# Designing a minibinder against a DUF427 protein

The surface this binder covers is a patch of loops and short stretches of strand, rich in tyrosine and proline and dotted with charged side chains. It belongs to a DUF427 domain-containing protein from an unclassified Salinisphaera, and the sequence shown may be just one domain.

Target sequence: MPDAELQVDQTLTDTGRITLSPIAAVIHVQCGGEAIARSEQALELRETGYPPVIYVPIADVQPGVLGHNPATSHCPFKGDARYYDVTVGEQALPNAAWHYPDPRPELAAIANCVAFYPDPIVIWRE

The starting design is a helical minibinder of 63 residues: SREEKRRLAELITRAKEEGQEPMFRIYLRMAKRRLSPRALEEVLELLPEKERRAARRILREMQ

A model of the two together, with the target as the first chain:
Amino acid sequence: MPDAELQVDQTLTDTGRITLSPIAAVIHVQCGGEAIARSEQALELRETGYPPVIYVPIADVQPGVLGHNPATSHCPFKGDARYYDVTVGEQALPNAAWHYPDPRPELAAIANCVAFYPDPIVIWRE
Amino acid sequence: SREEKRRLAELITRAKEEGQEPMFRIYLRMAKRRLSPRALEEVLELLPEKERRAARRILREMQ
């Protein structure tokens, strides 16, 4: 029976500034009741001074949901970000997800994961 | 409150200065949804000029 105080999945990475930890729960990502992702292998990234971010393996995202977006950015602590449009059901959400495909080595676990901007996207744990 | 606006401006500024573009956009999305247009303008005026210009560009893209 998982709970936050008794997680056996300890922090994968702790640089002082950033911690990366498995989430011992099923993570659902949805928009308007339509499923975007369901994952038992999501990760939580905590960074000093910022709210936590849930990263979901791309393999757990529904096919066809992530579309190309030309935006890029650079974070000195994580690497170069790519951005994606999200299409699910009748909803088209430009620039609604991001991904670090070649992150700094200490964050290698998010290389194949994507994060989503909330609202109207809803992220919840079962 | 005036303190809350200053705190939000500090969060926005730090996110942009540190290259945290997803967080920069998250804070701006939150500000646009939660604040009246006048309150949003007050937050923007608390930003340094460079960050304010970047914020206004992003907010125009959200229209």

All structures and binding effects here are computed, not measured, and may be mistaken. Each candidate makes substitutions in the binder and is compared with the parent sequence, the best design up to that point.

## 1. Gly19Gln

Gly19, in the loop between the binder's first two helices, only grazes target His74 and Cys75. What does glutamine do here?

Result: Computed binding is essentially unchanged, and the parent sequence stays. Gln19 rests against target Pro76, while binder Arg29 loses a hydrogen bond to the backbone of target Pro118. Gain and loss may cancel.

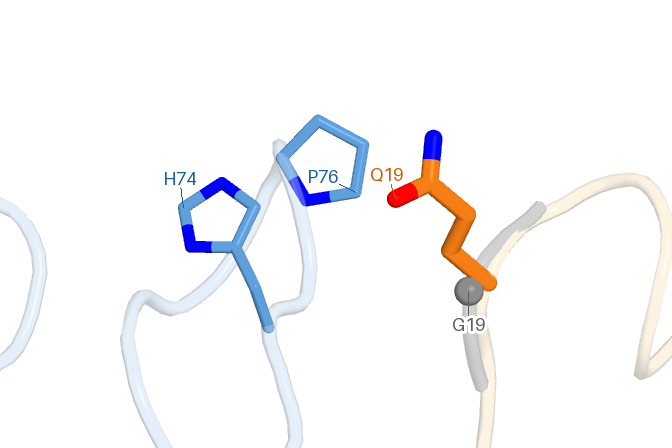
Gly19Gln near target His74 and Pro76, with the old side chain gray, the new one orange and target residues blue. These views use one predicted model apiece and draw its polar contacts as dashes; a bond that most other predictions lack is treated as absent in the text.

## 2. Met23Ser and Arg33Asn

In helix 2, Met23 lies against target Tyr50 and Pro51, and Arg33 forms a salt bridge with target Asp119. How do two smaller polar residues fare?

Result: The candidate underperforms badly in silico, with no reliable bound structure. It gives up both a hydrophobic side chain and a charge pair, and either loss could be responsible.

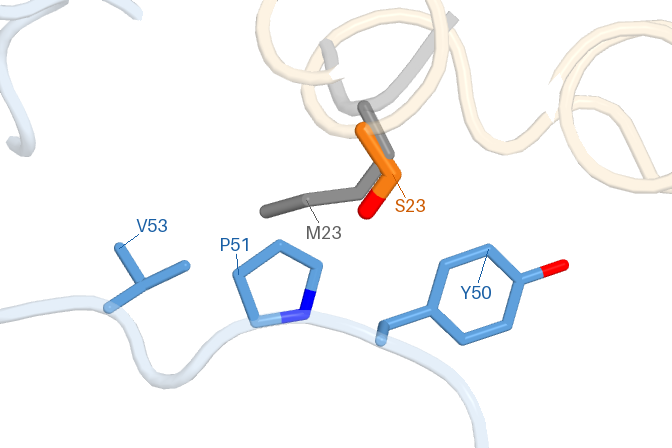
Met23Ser beside target Tyr50, Pro51 and Val53.

## 3. Arg14Asn and Met23Lys

Arg14, in helix 1, hydrogen-bonds to the backbone of target Gly49, and Met23 covers target Tyr50 and Pro51. What follows from replacing both?

Result: The modelled interaction gets much weaker, and the binder's placement is uncertain. Burying lysine's charge against nonpolar rings is a plausible cause, though Asn14 may contribute.

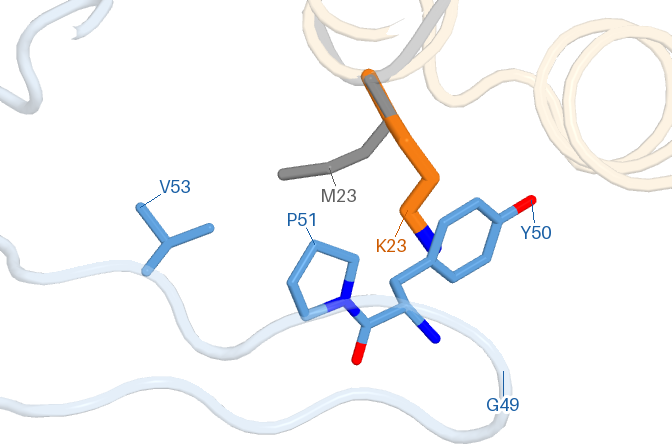
Met23Lys, laid onto the parent's pose, near target Gly49, Tyr50, Pro51 and Val53.

## 4. Lys5Leu

Lys5, early in helix 1, makes no lasting contact with the target. Does leucine here make a difference?

Result: Computed binding goes up, and this candidate becomes the parent sequence. Leu5 also stays clear of the target, so contacts do not explain the gain. Leucine favors helices and might steady the binder's own fold.

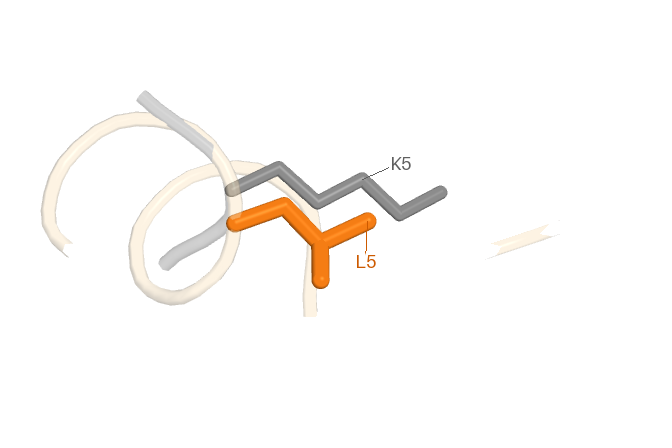
Lys5Leu, with no target residue close enough to draw.

## 5. Gly19Gln and Gln20Asp

Gly19 skims target His74 and Cys75, while its loop neighbor Gln20 hydrogen-bonds to target Glu47 and Lys78 and leans on target Tyr50. What happens when both change?

Result: This is expected to be a far weaker binder, and no dependable complex emerges. Aspartate would bring negative charge near target Glu47, but the pair does not isolate that effect.

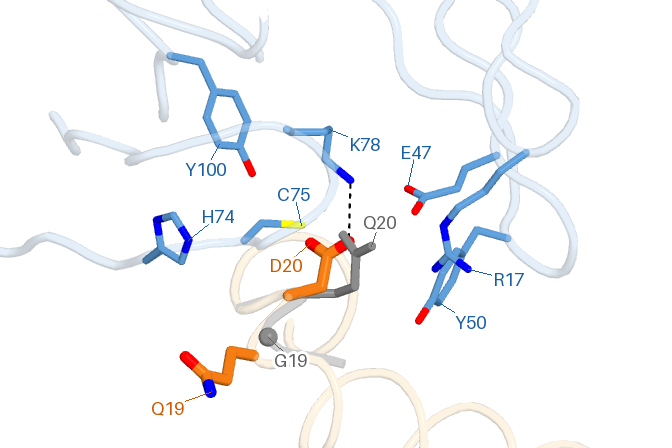
Gly19Gln and Gln20Asp near target Glu47, Tyr50, His74 and Lys78.

## 6. Gln20Asp and Ile26Met

Gln20 links target Glu47 and Lys78, and Ile26, in helix 2, sits against target Tyr117. How does this pair compare with the parent sequence?

Result: Computed binding goes down sharply. Asp20 forms a salt bridge with target Lys78 but lies near the like-charged Glu47. Met26 touches target Trp98, Tyr117 and Pro118, and binder Arg29 loses two hydrogen bonds to the target's backbone. Neither substitution can be blamed from this candidate alone.

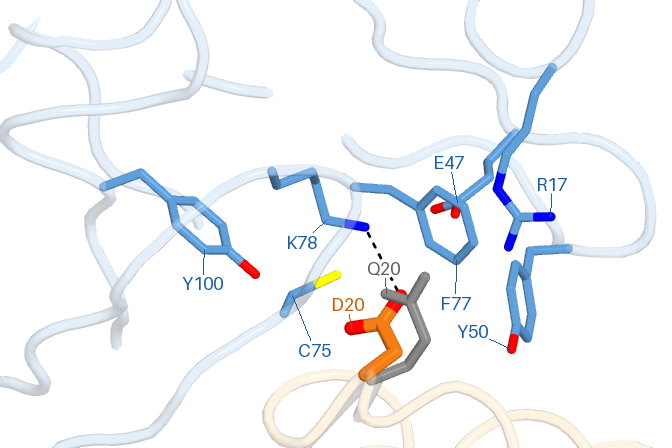
Gln20Asp near target Glu47, Tyr50 and Lys78.

## 7. Gln20Asp

What if aspartate alone replaces Gln20, the partner of target Glu47, Tyr50 and Lys78?

Result: The modelled interaction holds about level, and the parent sequence is retained. Asp20 touches target Cys75, and its attraction to target Lys78 may offset repulsion from Glu47. The drops in candidates 5 and 6 therefore seem to involve the accompanying substitutions.

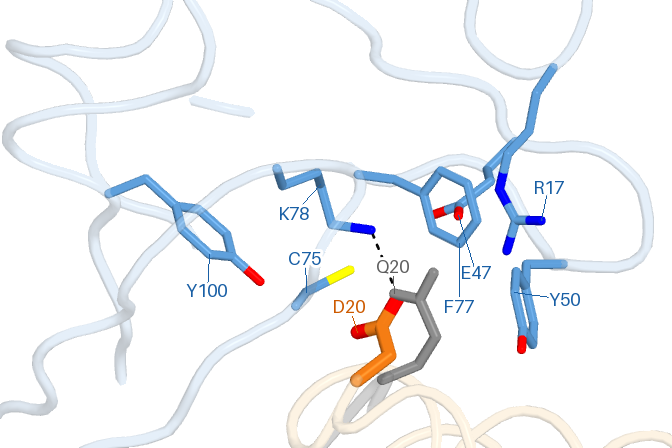
Gln20Asp among target Glu47, Cys75 and Lys78.

## 8. Glu18Leu and Ile26Val

Glu18, in helix 1, makes a salt bridge with target Arg17 and a hydrogen bond to target Tyr50. Ile26 contacts target Tyr117. What do leucine and valine do in their places?

Result: The pair is expected to reduce affinity greatly, leaving no trustworthy pose. Leucine can make neither of glutamate's bonds, and valine has less reach than isoleucine. Both could matter.

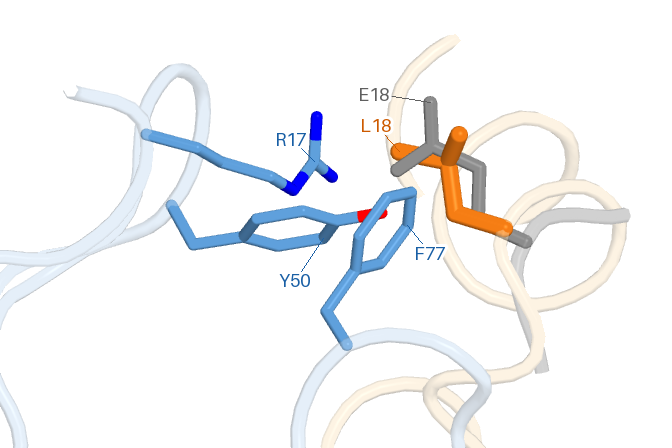
Glu18Leu, laid onto the parent's pose, near target Arg17, Tyr50 and Phe77.

## 9. Glu18Met and Gly19Met

Glu18 engages target Arg17 and Tyr50, while Gly19 brushes target His74 and Cys75. How do two methionines perform?

Result: They underperform by a wide margin in silico, and the binding mode is unresolved. Like candidate 8, this one removes Glu18, which suggests that its charge pair matters, although it is never changed alone.

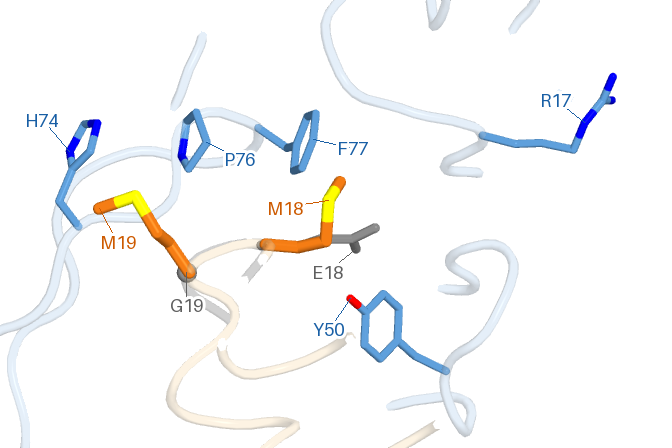
Glu18Met and Gly19Met near target Arg17, Tyr50, His74 and Pro76.

## 10. Ala15Val

Ala15, in helix 1, makes only glancing contact with target Tyr50. What is the effect of a somewhat larger side chain?

Result: Computed binding falls steeply, and the binder finds no convincing position. Valine branches next to the backbone, so it may crowd target Tyr50 or unsettle the helix.

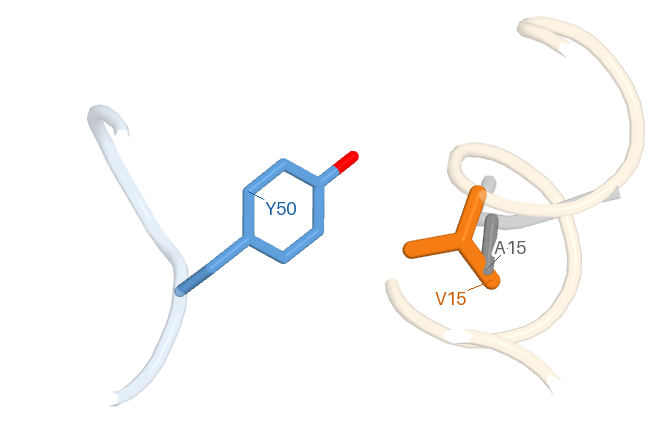
Ala15Val beside target Tyr50.

## 11. Ile26Val

Ile26 rests on target Tyr117. What does removing one carbon do, with nothing else changed?

Result: The modelled interaction becomes far weaker. Val26 still touches target Tyr117, but binder Pro22 loses its packing there, and Arg29 trades hydrogen bonds to the target backbone at Pro118 and Asp119 for one at Asn95. Valine probably underfills this spot, and could by itself account for candidate 8.

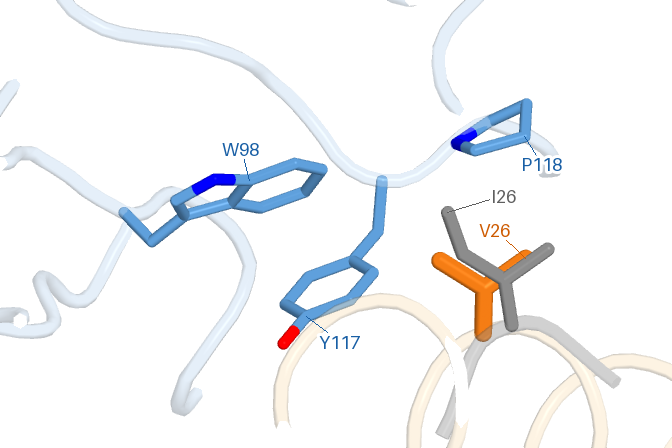
Ile26Val facing target Trp98, Tyr117 and Pro118.

## 12. Gln20Phe

Gln20 hydrogen-bonds to target Glu47 and Lys78 and touches target Tyr50. How does an aromatic ring compare?

Result: Predicted affinity stays about the same, so the parent sequence stands. Phe20 lies against target Tyr50 and Lys78, and that packing apparently makes up for the missing hydrogen bonds.

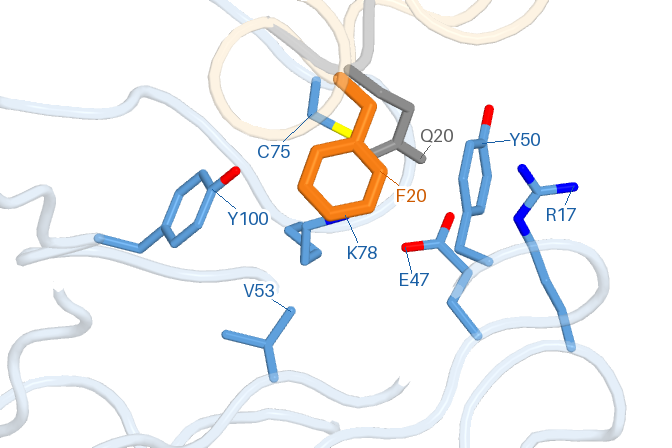
Gln20Phe near target Glu47, Tyr50 and Lys78.

## 13. Ile26Met

What happens when methionine alone replaces Ile26, which contacts target Tyr117?

Result: The candidate outperforms the parent sequence in silico and takes its place. Met26 reaches target Trp98 and Pro118 as well as Tyr117, and binder Arg25 gains contact with target Tyr83. The longer, flexible side chain probably fills the space among these rings better. Arg29 switches partners just as it does with valine, so that switch explains neither outcome.

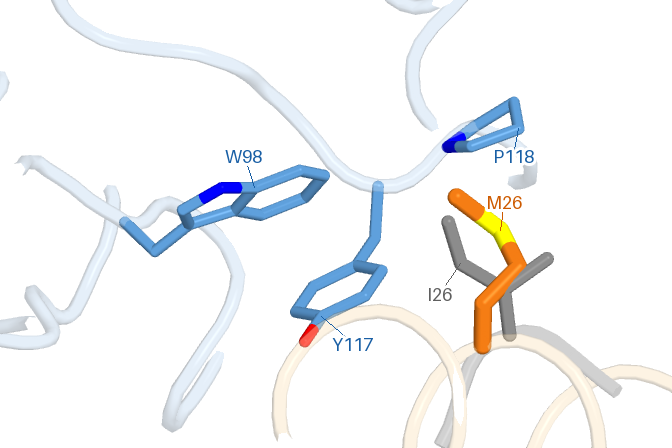
Ile26Met facing target Trp98, Tyr117 and Pro118.

## 14. Met26Tyr

Met26 now touches target Trp98, Tyr117 and Pro118. What does tyrosine do in this space?

Result: The substitution is expected to reduce affinity. Tyr26 keeps target Tyr117 and Pro118 but misses Trp98, perhaps because a rigid ring cannot bend to fit as methionine can.

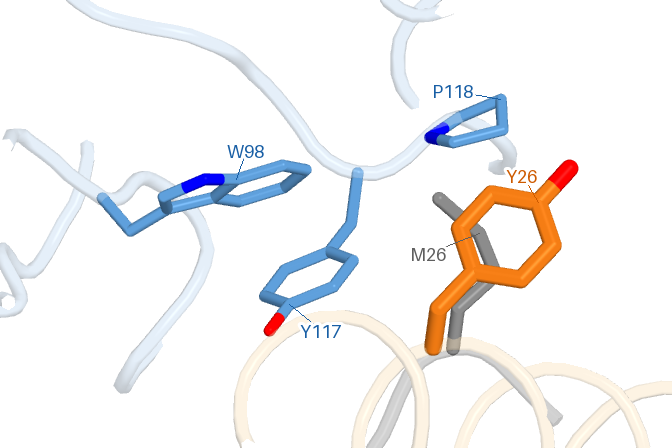
Met26Tyr facing target Trp98, Tyr117 and Pro118.

## 15. Gln20Gly

Gln20 contacts target Glu47, Tyr50 and Lys78. What if this position has no side chain?

Result: Computed binding drops heavily, with no credible complex. Glutamine, aspartate and phenylalanine all reach target Lys78 in some way. Glycine has nothing to reach it with and may also loosen the loop.

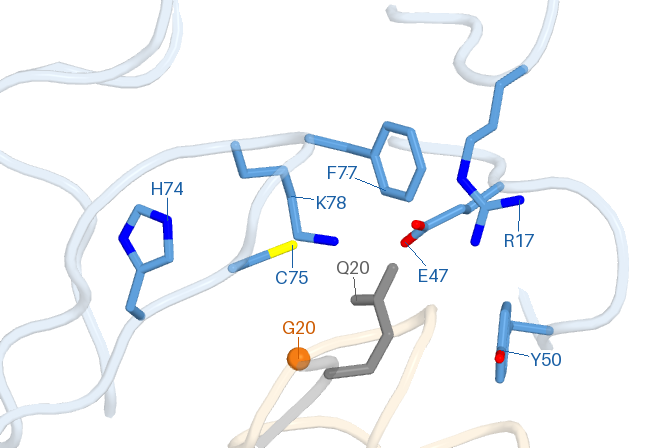
Gln20Gly near target Glu47, Tyr50 and Lys78.

## 16. Pro37Arg

Pro37, in helix 3, has no consistent contact with the target. Does arginine change anything?

Result: The candidate performs on a par with the parent sequence in silico and is not adopted. Arg37 makes no stable contact either. Binder Arg14 loses a hydrogen bond to the backbone of target Thr48 but also moves away from the like-charged target Arg17, changes that may balance.

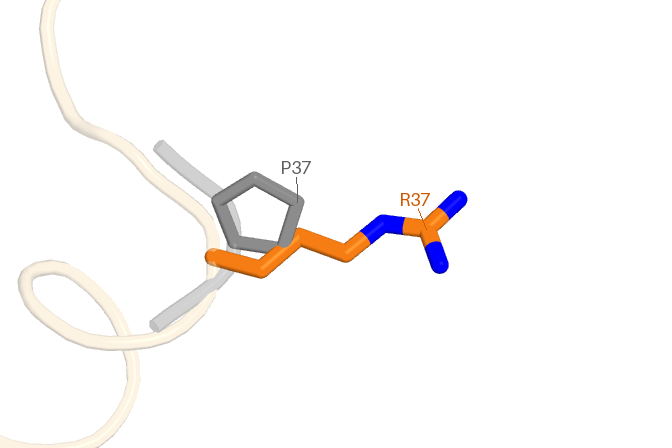
Pro37Arg, with no target residue close enough to draw.

## 17. Gln20Asp and Lys50Glu

Gln20 bonds to target Glu47 and Lys78, whereas the binder's Lys50, in helix 4, has no regular target partner. How do two acidic residues fare?

Result: A much weaker binder is expected. Asp20 again pairs with target Lys78 close to Glu47, Glu50 stays off the interface, and binder Arg29 loses its bond to target Asn95. As in candidate 6, Asp20 and Met26 occur together and may be incompatible, though Glu50 could also be at fault.

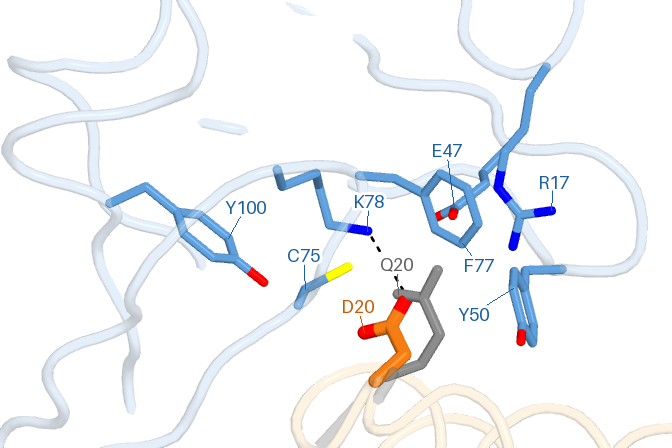
Gln20Asp near target Glu47, Cys75 and Lys78.

## 18. Gly19Gln and Pro37Arg

Gly19 lightly touches target His74, Cys75 and Pro76, and Pro37 lies off the interface. What do these substitutions do together?

Result: The modelled interaction gets stronger, and both are kept. Gln19 settles against target Pro76, Arg37 gains no partner, and binder Arg14 shifts as in candidate 16. Each substitution was neutral alone, Gly19Gln in an earlier parent sequence, so neither can take sole credit.

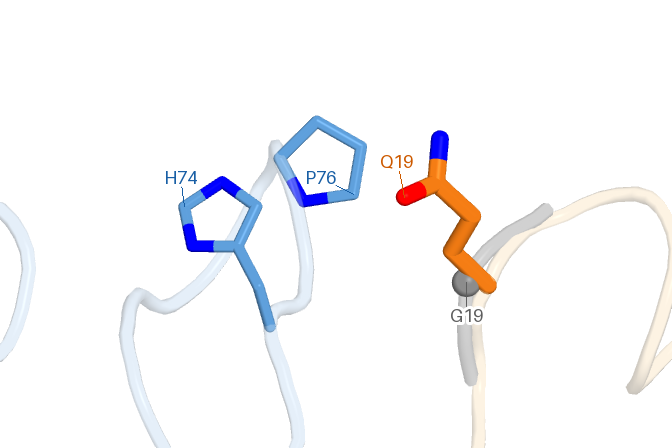
Gly19Gln beside target His74 and Pro76.

## The final design

Candidate 18 is the best overall, carrying Lys5Leu, Gly19Gln, Ile26Met and Pro37Arg. It is expected to be a much stronger binder than the starting design, and its interface is modelled with confidence.

Final sequence: SREELRRLAELITRAKEEQQEPMFRMYLRMAKRRLSRRALEEVLELLPEKERRAARRILREMQ

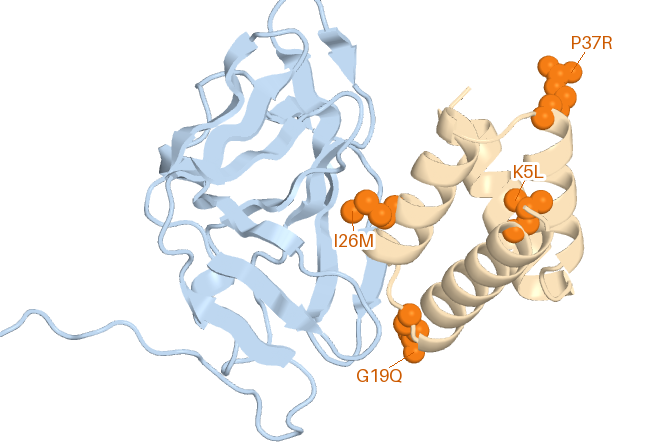
The final complex, with the target pale blue, the binder pale orange and side chains that differ from the start as orange spheres.

## What this target wants from a binder

The predictions favor an interface carried by helix 2 and the residues just before it. The clearest preference is at binder position 26, where flexible, hydrophobic methionine spans target Trp98, Tyr117 and Pro118. Nearby, binder Pro22 and Arg25 lie against the target's aromatic rings, and Met23 covers target Tyr50 and Val53.

Charge pairs flank this packing: binder Glu18 with target Arg17, and binder Arg33 with target Asp119. Keeping these two binder residues and Met23 looks prudent, though they were only changed alongside other residues. Binder position 20 appears to need a side chain that reaches target Lys78, with glutamine a dependable choice, and position 19 accepts glutamine against target Pro76. Away from the interface, the models favor Leu5, and Arg37 when paired with Gln19.

The predictions argue against valine at binder position 15, valine or tyrosine at 26, glycine at 20, and Asp20 combined with Gln19 or Met26. Substitutions that are tolerated separately still need to be checked together.